The target was tubulin-specific chaperone A from Percomorphaceae, possibly a single domain of it: MREAVHSGLCLSLPLTTIRLLPVVERRLAKEESTYKTEAKEQEEKIERMKAEAGDEYVIKKQMEVLQESKMMIHDSHRRLVTAHSALVQILETEEDLNESEEYKEAKNILDSLKSVM

The starting binder was a nanobody (VHH): DVQLVESGGGLVQPGGSLRLSCAASGRIIRTLFMGWFRQAPGKEREFVVAIVDGIIIDDAVSLEGRFTISRDNAKNTVYLQINSLRPEDTAVYYCASPGRVLNPDGSGSTFRHYWGQGTLVTVSS

Backbone model:
């Protein structure tokens, strides 16, 4: 799993952290949302198969896929909460950097994702 | 107290490969990321690649996919595999990590940023 950033990052470690954590947080939020959508679609598919008296073996296999998606939702959310908490703390620790573009962008991403915590 | 120790640097010819290691020791708290920076002679230190909670973040365009990071959680060690080495890769390579340290007075915790001592990679014909 790989995320790209712009070349030429000649930054202190605090500024690098402030630039990188929002990328991770945004990625984890997207992963959680994707798994939630997959789980919902899978639930609807299973209900249609049951209503149409579908093959019980196929239904069982689809329920296994659904459980995997639900586990991934929980995993992604736990990781998101950890990344979010870390971003809050680094921004509080490095308040002297608040005029940098990295800090401002990180703050915007932090605020935009607060509702999904 | 966290200590980062890099190893694996050396002299190699263009086209060669090296694997750098960064071992974390001391008061080891789950770190947010482990990353590699480099500083070539006469240049500022620049970011190379990091692994953050299993997510690899790099500048793949500039590095052309030649740098690969991996982590051995059991050993608290990250590795940087550098392939197809070029003279412009000559630099001191530093391992770095943010970490959380509990305040001695019990008032919470503070982020600190840790650097290793660096390991020199020299690429010359």

The site comprised the target's extended N-terminal segment (M1 to L11) and two helical stretches (L13 to L28 and R79 to I90). In the nanobody's CDR2, I56 and D58 paired backbone to backbone with target M1, E3 and V5. Framework residues F37 and F47 lay against target T16 and its neighbours, while CDR1 and CDR3 reached both helices. Residues are numbered sequentially along each chain, not by an antibody scheme. All structures and outcomes described here were computed, and none was measured.

In round 1, the starting design served as the current lead and received Y114F in CDR3, where the tyrosine only grazed target L13. For Y114F, predicted binding was steady, and the mutation was not kept. The phenylalanine grazed L13 in the same way, and binder F111 lost contact with target I90. The hydroxyl probably contributed little at this peripheral position.

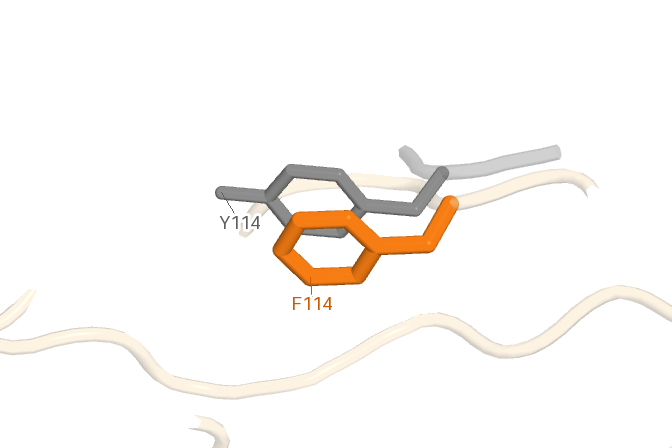
Y114F is shown with the old side chain in gray and the new one in orange; target residues, blue in the close-ups, are too distant to appear here. In every panel, a dashed line is a polar contact in that particular model; some don't hold up in repeat predictions, and the text doesn't count them.

Round 2 tested I55W in CDR2, where the isoleucine rested against target M1, E3 and R27. With I55W, the modelled hold on the target was unchanged, and so was the lead. The tryptophan kept R27 but exchanged M1 and E3 for V24 and L28, while binder F47 lost its backbone hydrogen bond to target L9. The gains on the helix may simply have offset the losses on the N-terminal segment.

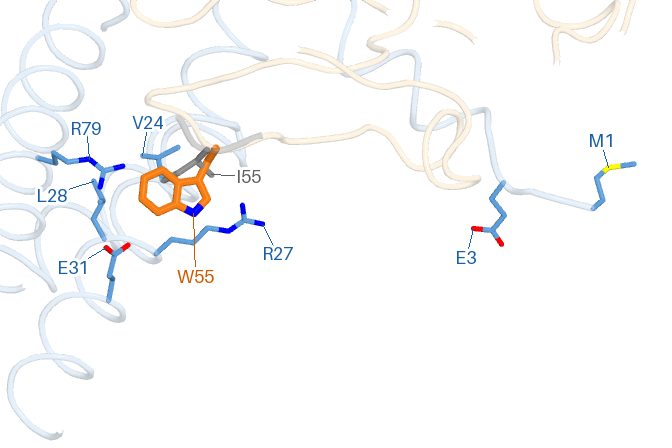
I55W is shown with target M1, E3, V24, R27 and L28.

Round 3 introduced H113V in CDR3. The histidine lay against target L13 and P14 and formed a hydrogen bond with T17. When it came to H113V, predicted binding got worse, and the histidine stayed. The variant could not be placed reliably on the target, so its contacts were unknown. A short, branched side chain plausibly lacked both the reach and the polarity of the imidazole ring.

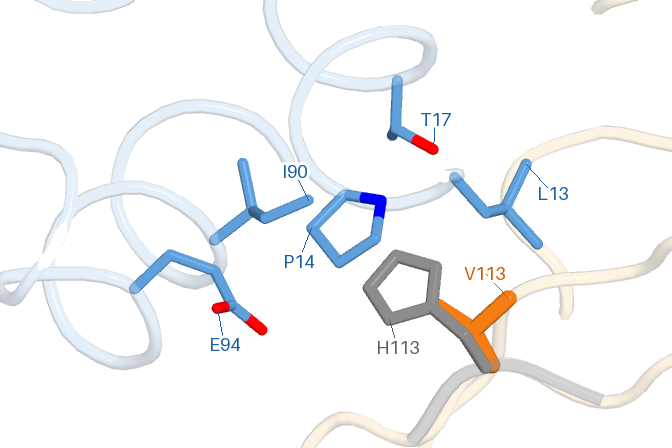
H113V is shown with target L13, P14, T17 and I90.

Round 4 tested I55Y, again replacing the isoleucine that touched target M1, E3 and R27. For the I55Y variant, the computed affinity held steady, and the mutation was set aside. The tyrosine contacted target M1, V24, R27 and L28 and hydrogen-bonded to E31, but backbone hydrogen bonds from binder F47 to target L9 and from binder D53 to target R79 disappeared. Like tryptophan, it seemed to redistribute contacts without net benefit.

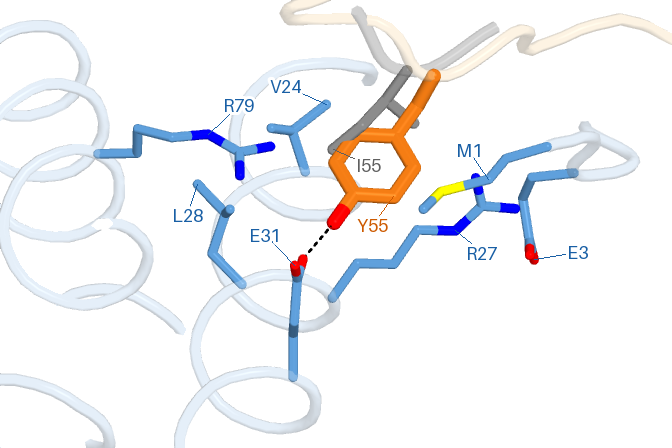
I55Y is shown with target M1, V24, R27, L28 and E31.

In round 5, H113M put a flexible thioether in place of the ring that met target L13, P14 and T17. The H113M form was predicted to grip the target far less tightly and was discarded. No trustworthy bound arrangement emerged. Since methionine is long enough to span the histidine's space, reach alone appeared insufficient here.

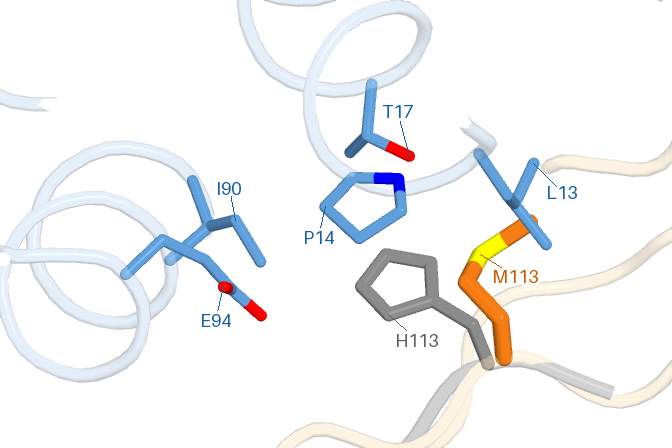
H113M is overlaid on the earlier design's pose, beside target L13, P14, T17 and I90.

Round 6 tried H113L at the same histidine, with its packing against target L13 and P14 and its bond to T17. For H113L, predicted binding was much lower, and the lead was retained. Again the complex was too uncertain for contacts to be assigned. Leucine approaches histidine in size, which suggested that the site preferred a flat ring, a polar group or both.

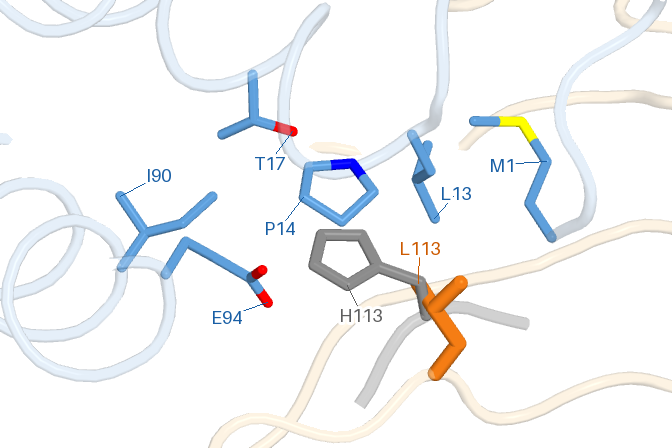
H113L is shown with target M1, L13, P14, T17 and I90.

Round 7 made R100Q in CDR3, where the arginine hydrogen-bonded to target Q89. With R100Q, the binder's expected hold was about the same, and the mutation was not adopted. The glutamine only brushed target T82, S85, A86 and Q89. Elsewhere, binder F33, V52 and F111 gained packing while F47 and D53 lost contacts. The arginine's bond was apparently either dispensable or compensated by these adjustments.

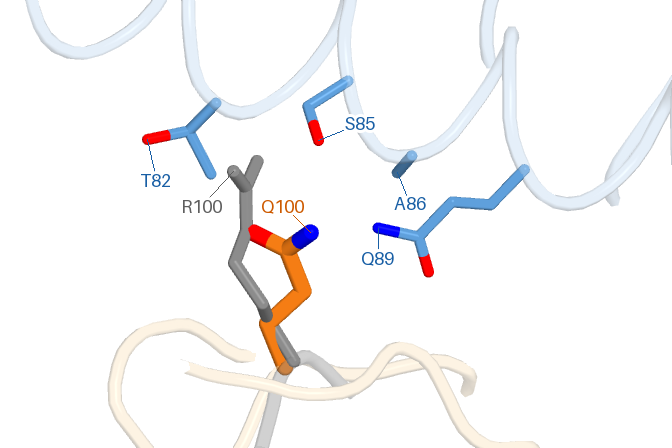
R100Q is shown with the old binder overlaid on the new pose, near target T82, S85, A86 and Q89.

Round 8 shortened a CDR2 side chain through I56V. The isoleucine touched target R2, and its backbone paired with those of M1 and E3. In the case of I56V, modelled binding stayed where it was, as did the lead. Valine preserved all these interactions, although binder F47 lost its bond to target L9 and binder F111 left target A86. This position probably worked mainly through its backbone, which either β-branched residue can hold extended.

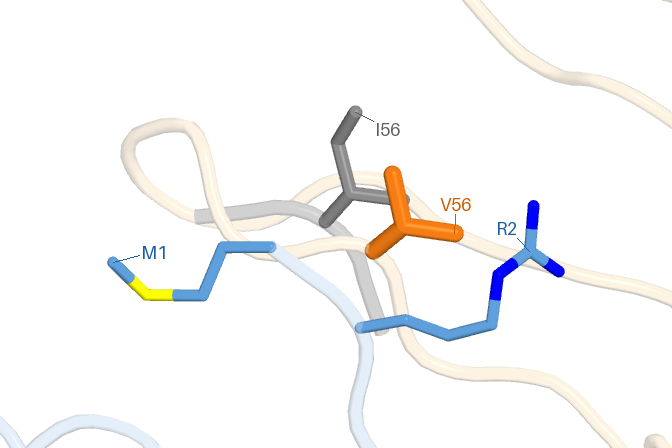
I56V is shown with target M1 and R2.

Round 9 tested D53A in CDR2. The aspartate formed both a salt bridge and a backbone hydrogen bond with target R79. For the D53A variant, the predicted affinity improved, and it became the current lead. Alanine gave up the salt bridge but kept the backbone bond. Binder I57 gained contact with target V24, and binder P98 eased away from target T17. Holding a carboxylate near the nonpolar V24 and L28 of the target may have cost more in lost hydration than the salt bridge returned.

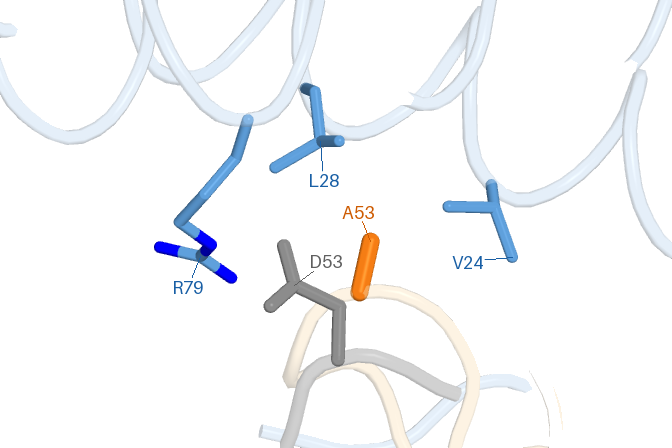
D53A is shown with target V24, L28 and R79.

In round 10, A53V enlarged the new alanine, which engaged target R79 through its backbone. The A53V form was computed to grip the target about as tightly, so alanine remained. Valine kept the backbone bond and added packing against target V24, R79 and T82. Binder P98 gained contact with target L13 and T17, whereas binder H113 lost its hydrogen bond to T17. The similar standing of alanine and valine suggested that removing the charge mattered more than filling the space.

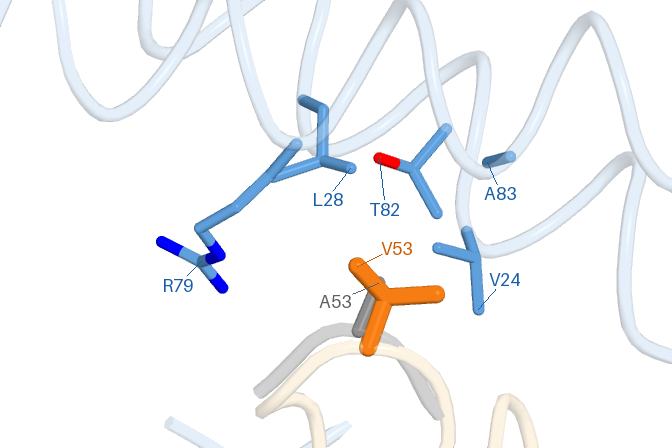
A53V is shown with target V24, L28, R79 and T82.

Round 11 introduced L32K in CDR1. In the current lead, this leucine sat against target L21 and T82, bridging the two helices. For L32K, predicted binding was far lower, and the leucine was kept. The variant had no dependable pose to inspect. A likely explanation was the cost of placing a charged amine in a largely nonpolar seam.

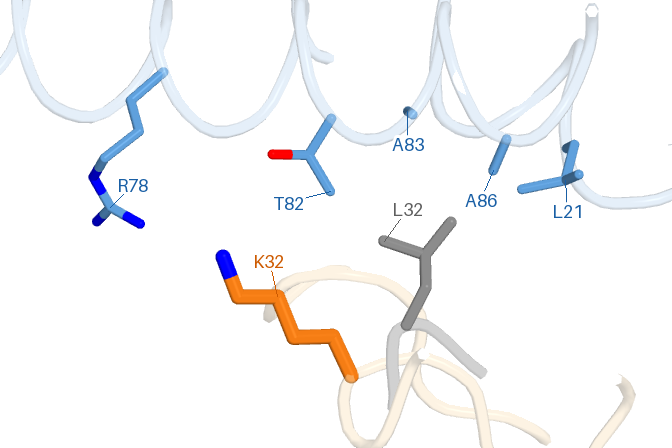
L32K is overlaid on the earlier design's pose, among target L21, R78, T82, A83 and A86.

Round 12 reversed a CDR1 charge through R30E. The arginine had made no consistent contact with the target. With R30E, the modelled hold tightened, and the design carrying D53A and R30E became the current lead. The glutamate only skimmed target T82, so direct contacts did not explain the gain. One possibility was a more favorable long-range interaction with the positively charged R78 and R79 on that target helix.

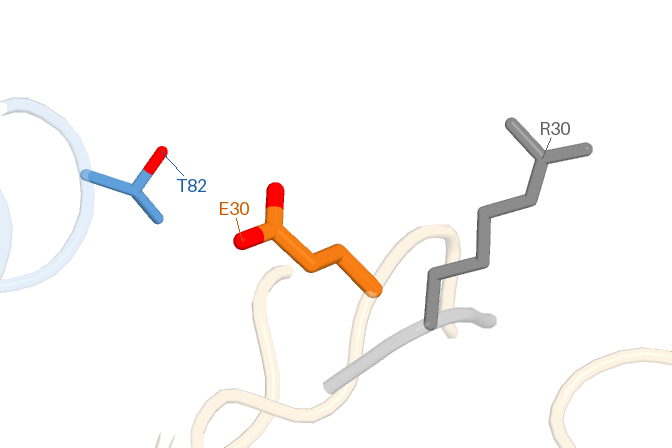
R30E is shown with target T82.

Round 13 tested I57D in CDR2, where the isoleucine nestled among target E3, V5, L20 and V24. When it came to I57D, computed binding got worse, and the mutation was dropped. The binder shifted on the target, leaving the aspartate with just a backbone hydrogen bond to target R27. Binder I55 moved from target M1 and E3 to E31 and R79, and binder F47 lost target L20. The isoleucine had probably tied the N-terminal segment to the helix through hydrophobic packing that a carboxylate could not supply.

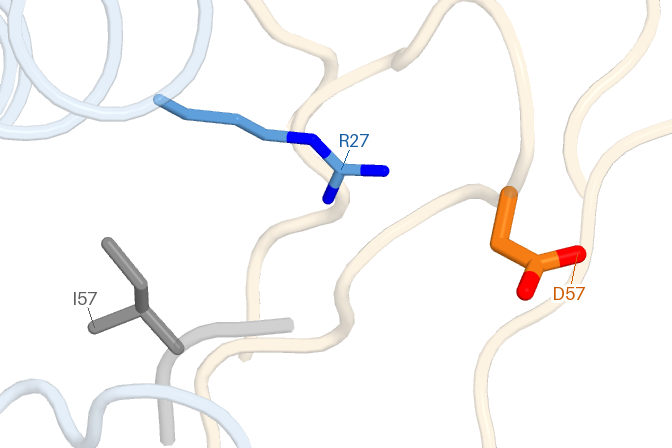
I57D is shown with the old binder overlaid on the new pose, beside target R27.

In round 14, G54A added a methyl group to a CDR2 glycine that lightly touched target M1 and R79. For the G54A variant, the expected affinity declined, and glycine was retained. The alanine had only a marginal contact with R79. Binder I55 lost target M1, binder D59 lost its bond to the backbone of target S7, and binder F33 traded target T17 for L13 and T16. The loop may have needed a backbone conformation that glycine adopts more easily.

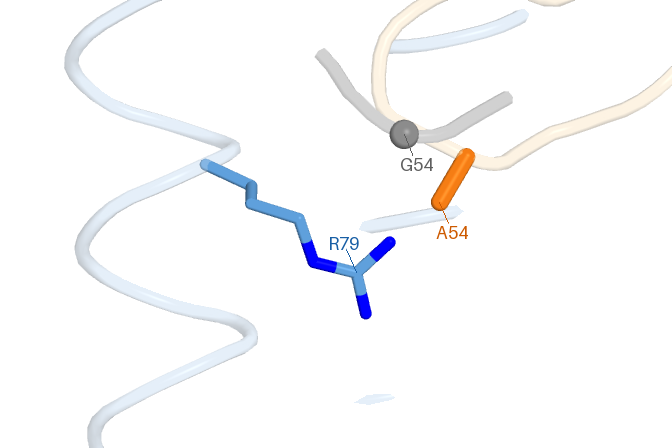
G54A is shown with target R79.

Round 15 applied H113V to the lead carrying D53A and R30E, in which the histidine still contacted target L13 and P14 and bonded to T17. This H113V form was predicted to grip the target far less tightly and was rejected. Valine retained only L13, and binder F47 lost target V5, although binder F33 gained target L13. The histidine's value probably lay in shape and polarity together, since its hydrogen bond had disappeared in the A53V variant without a net penalty.

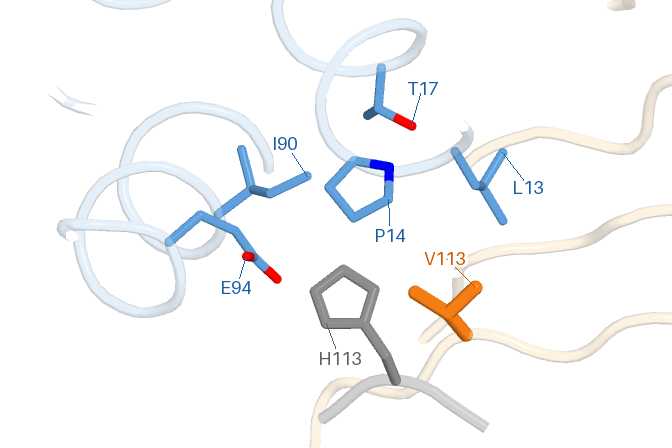
H113V is shown with target L13, P14, T17, I90 and E94.

Round 16 made P98L in CDR3, where the proline was in only slight contact with target T17. For P98L, predicted binding was higher, and the variant became the current lead. Leucine packed against target T17 and I90. Binder F33 gained target L13, binder D59 bonded to the backbone of target G8, binder F111 exchanged target I90 for T82, and binder I55 lost target E3. The longer side chain likely filled space between the helices, though releasing the proline's backbone constraint may also have helped.

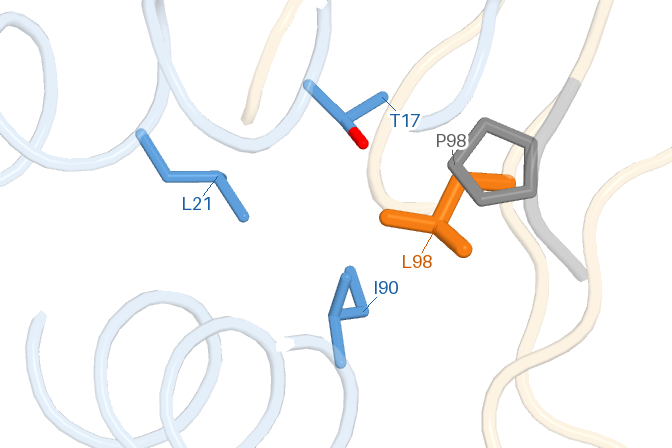
P98L is shown with target T17, L21 and I90.

The best design overall combined R30E, D53A and P98L. It had a confidently modelled interface and was predicted to bind far better than the starting nanobody. Its sequence was: DVQLVESGGGLVQPGGSLRLSCAASGRIIETLFMGWFRQAPGKEREFVVAIVAGIIIDDAVSLEGRFTISRDNAKNTVYLQINSLRPEDTAVYYCASLGRVLNPDGSGSTFRHYWGQGTLVTVSS

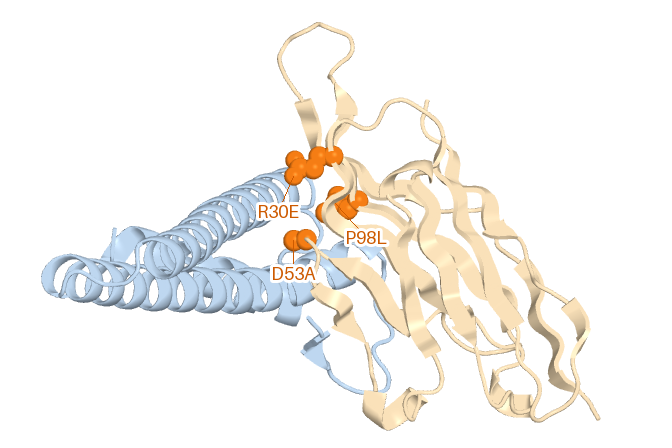
The whole final complex is shown with the target in pale blue, the binder in pale orange and the side chains that differ from the start as orange spheres.

Taken together, the predictions favored a binder that paired its backbone with the target's N-terminal segment and presented nonpolar side chains to the helices. Binder I56 and D58 supplied the pairing, with hydrophobic I57 between them facing target V5 and L20. Leucines at binder positions 32 and 98 spanned the helices, and histidine was preferred at 113, against target L13, P14 and T17. Binder F33, F37, F47, F111 and W115 added aromatic packing, although none was mutated.

The predictions also favored a small, uncharged residue at binder position 53, glycine at 54, and glutamate over arginine at 30, which hydrogen-bonded to target T82 in the final model. Positions 55, 56, 100 and 114 tolerated the replacements tried but gained nothing from them. The changes to avoid, by the same predictions, were lysine at 32, aspartate at 53 or 57, even a methyl side chain at 54, and valine, leucine or methionine in place of H113.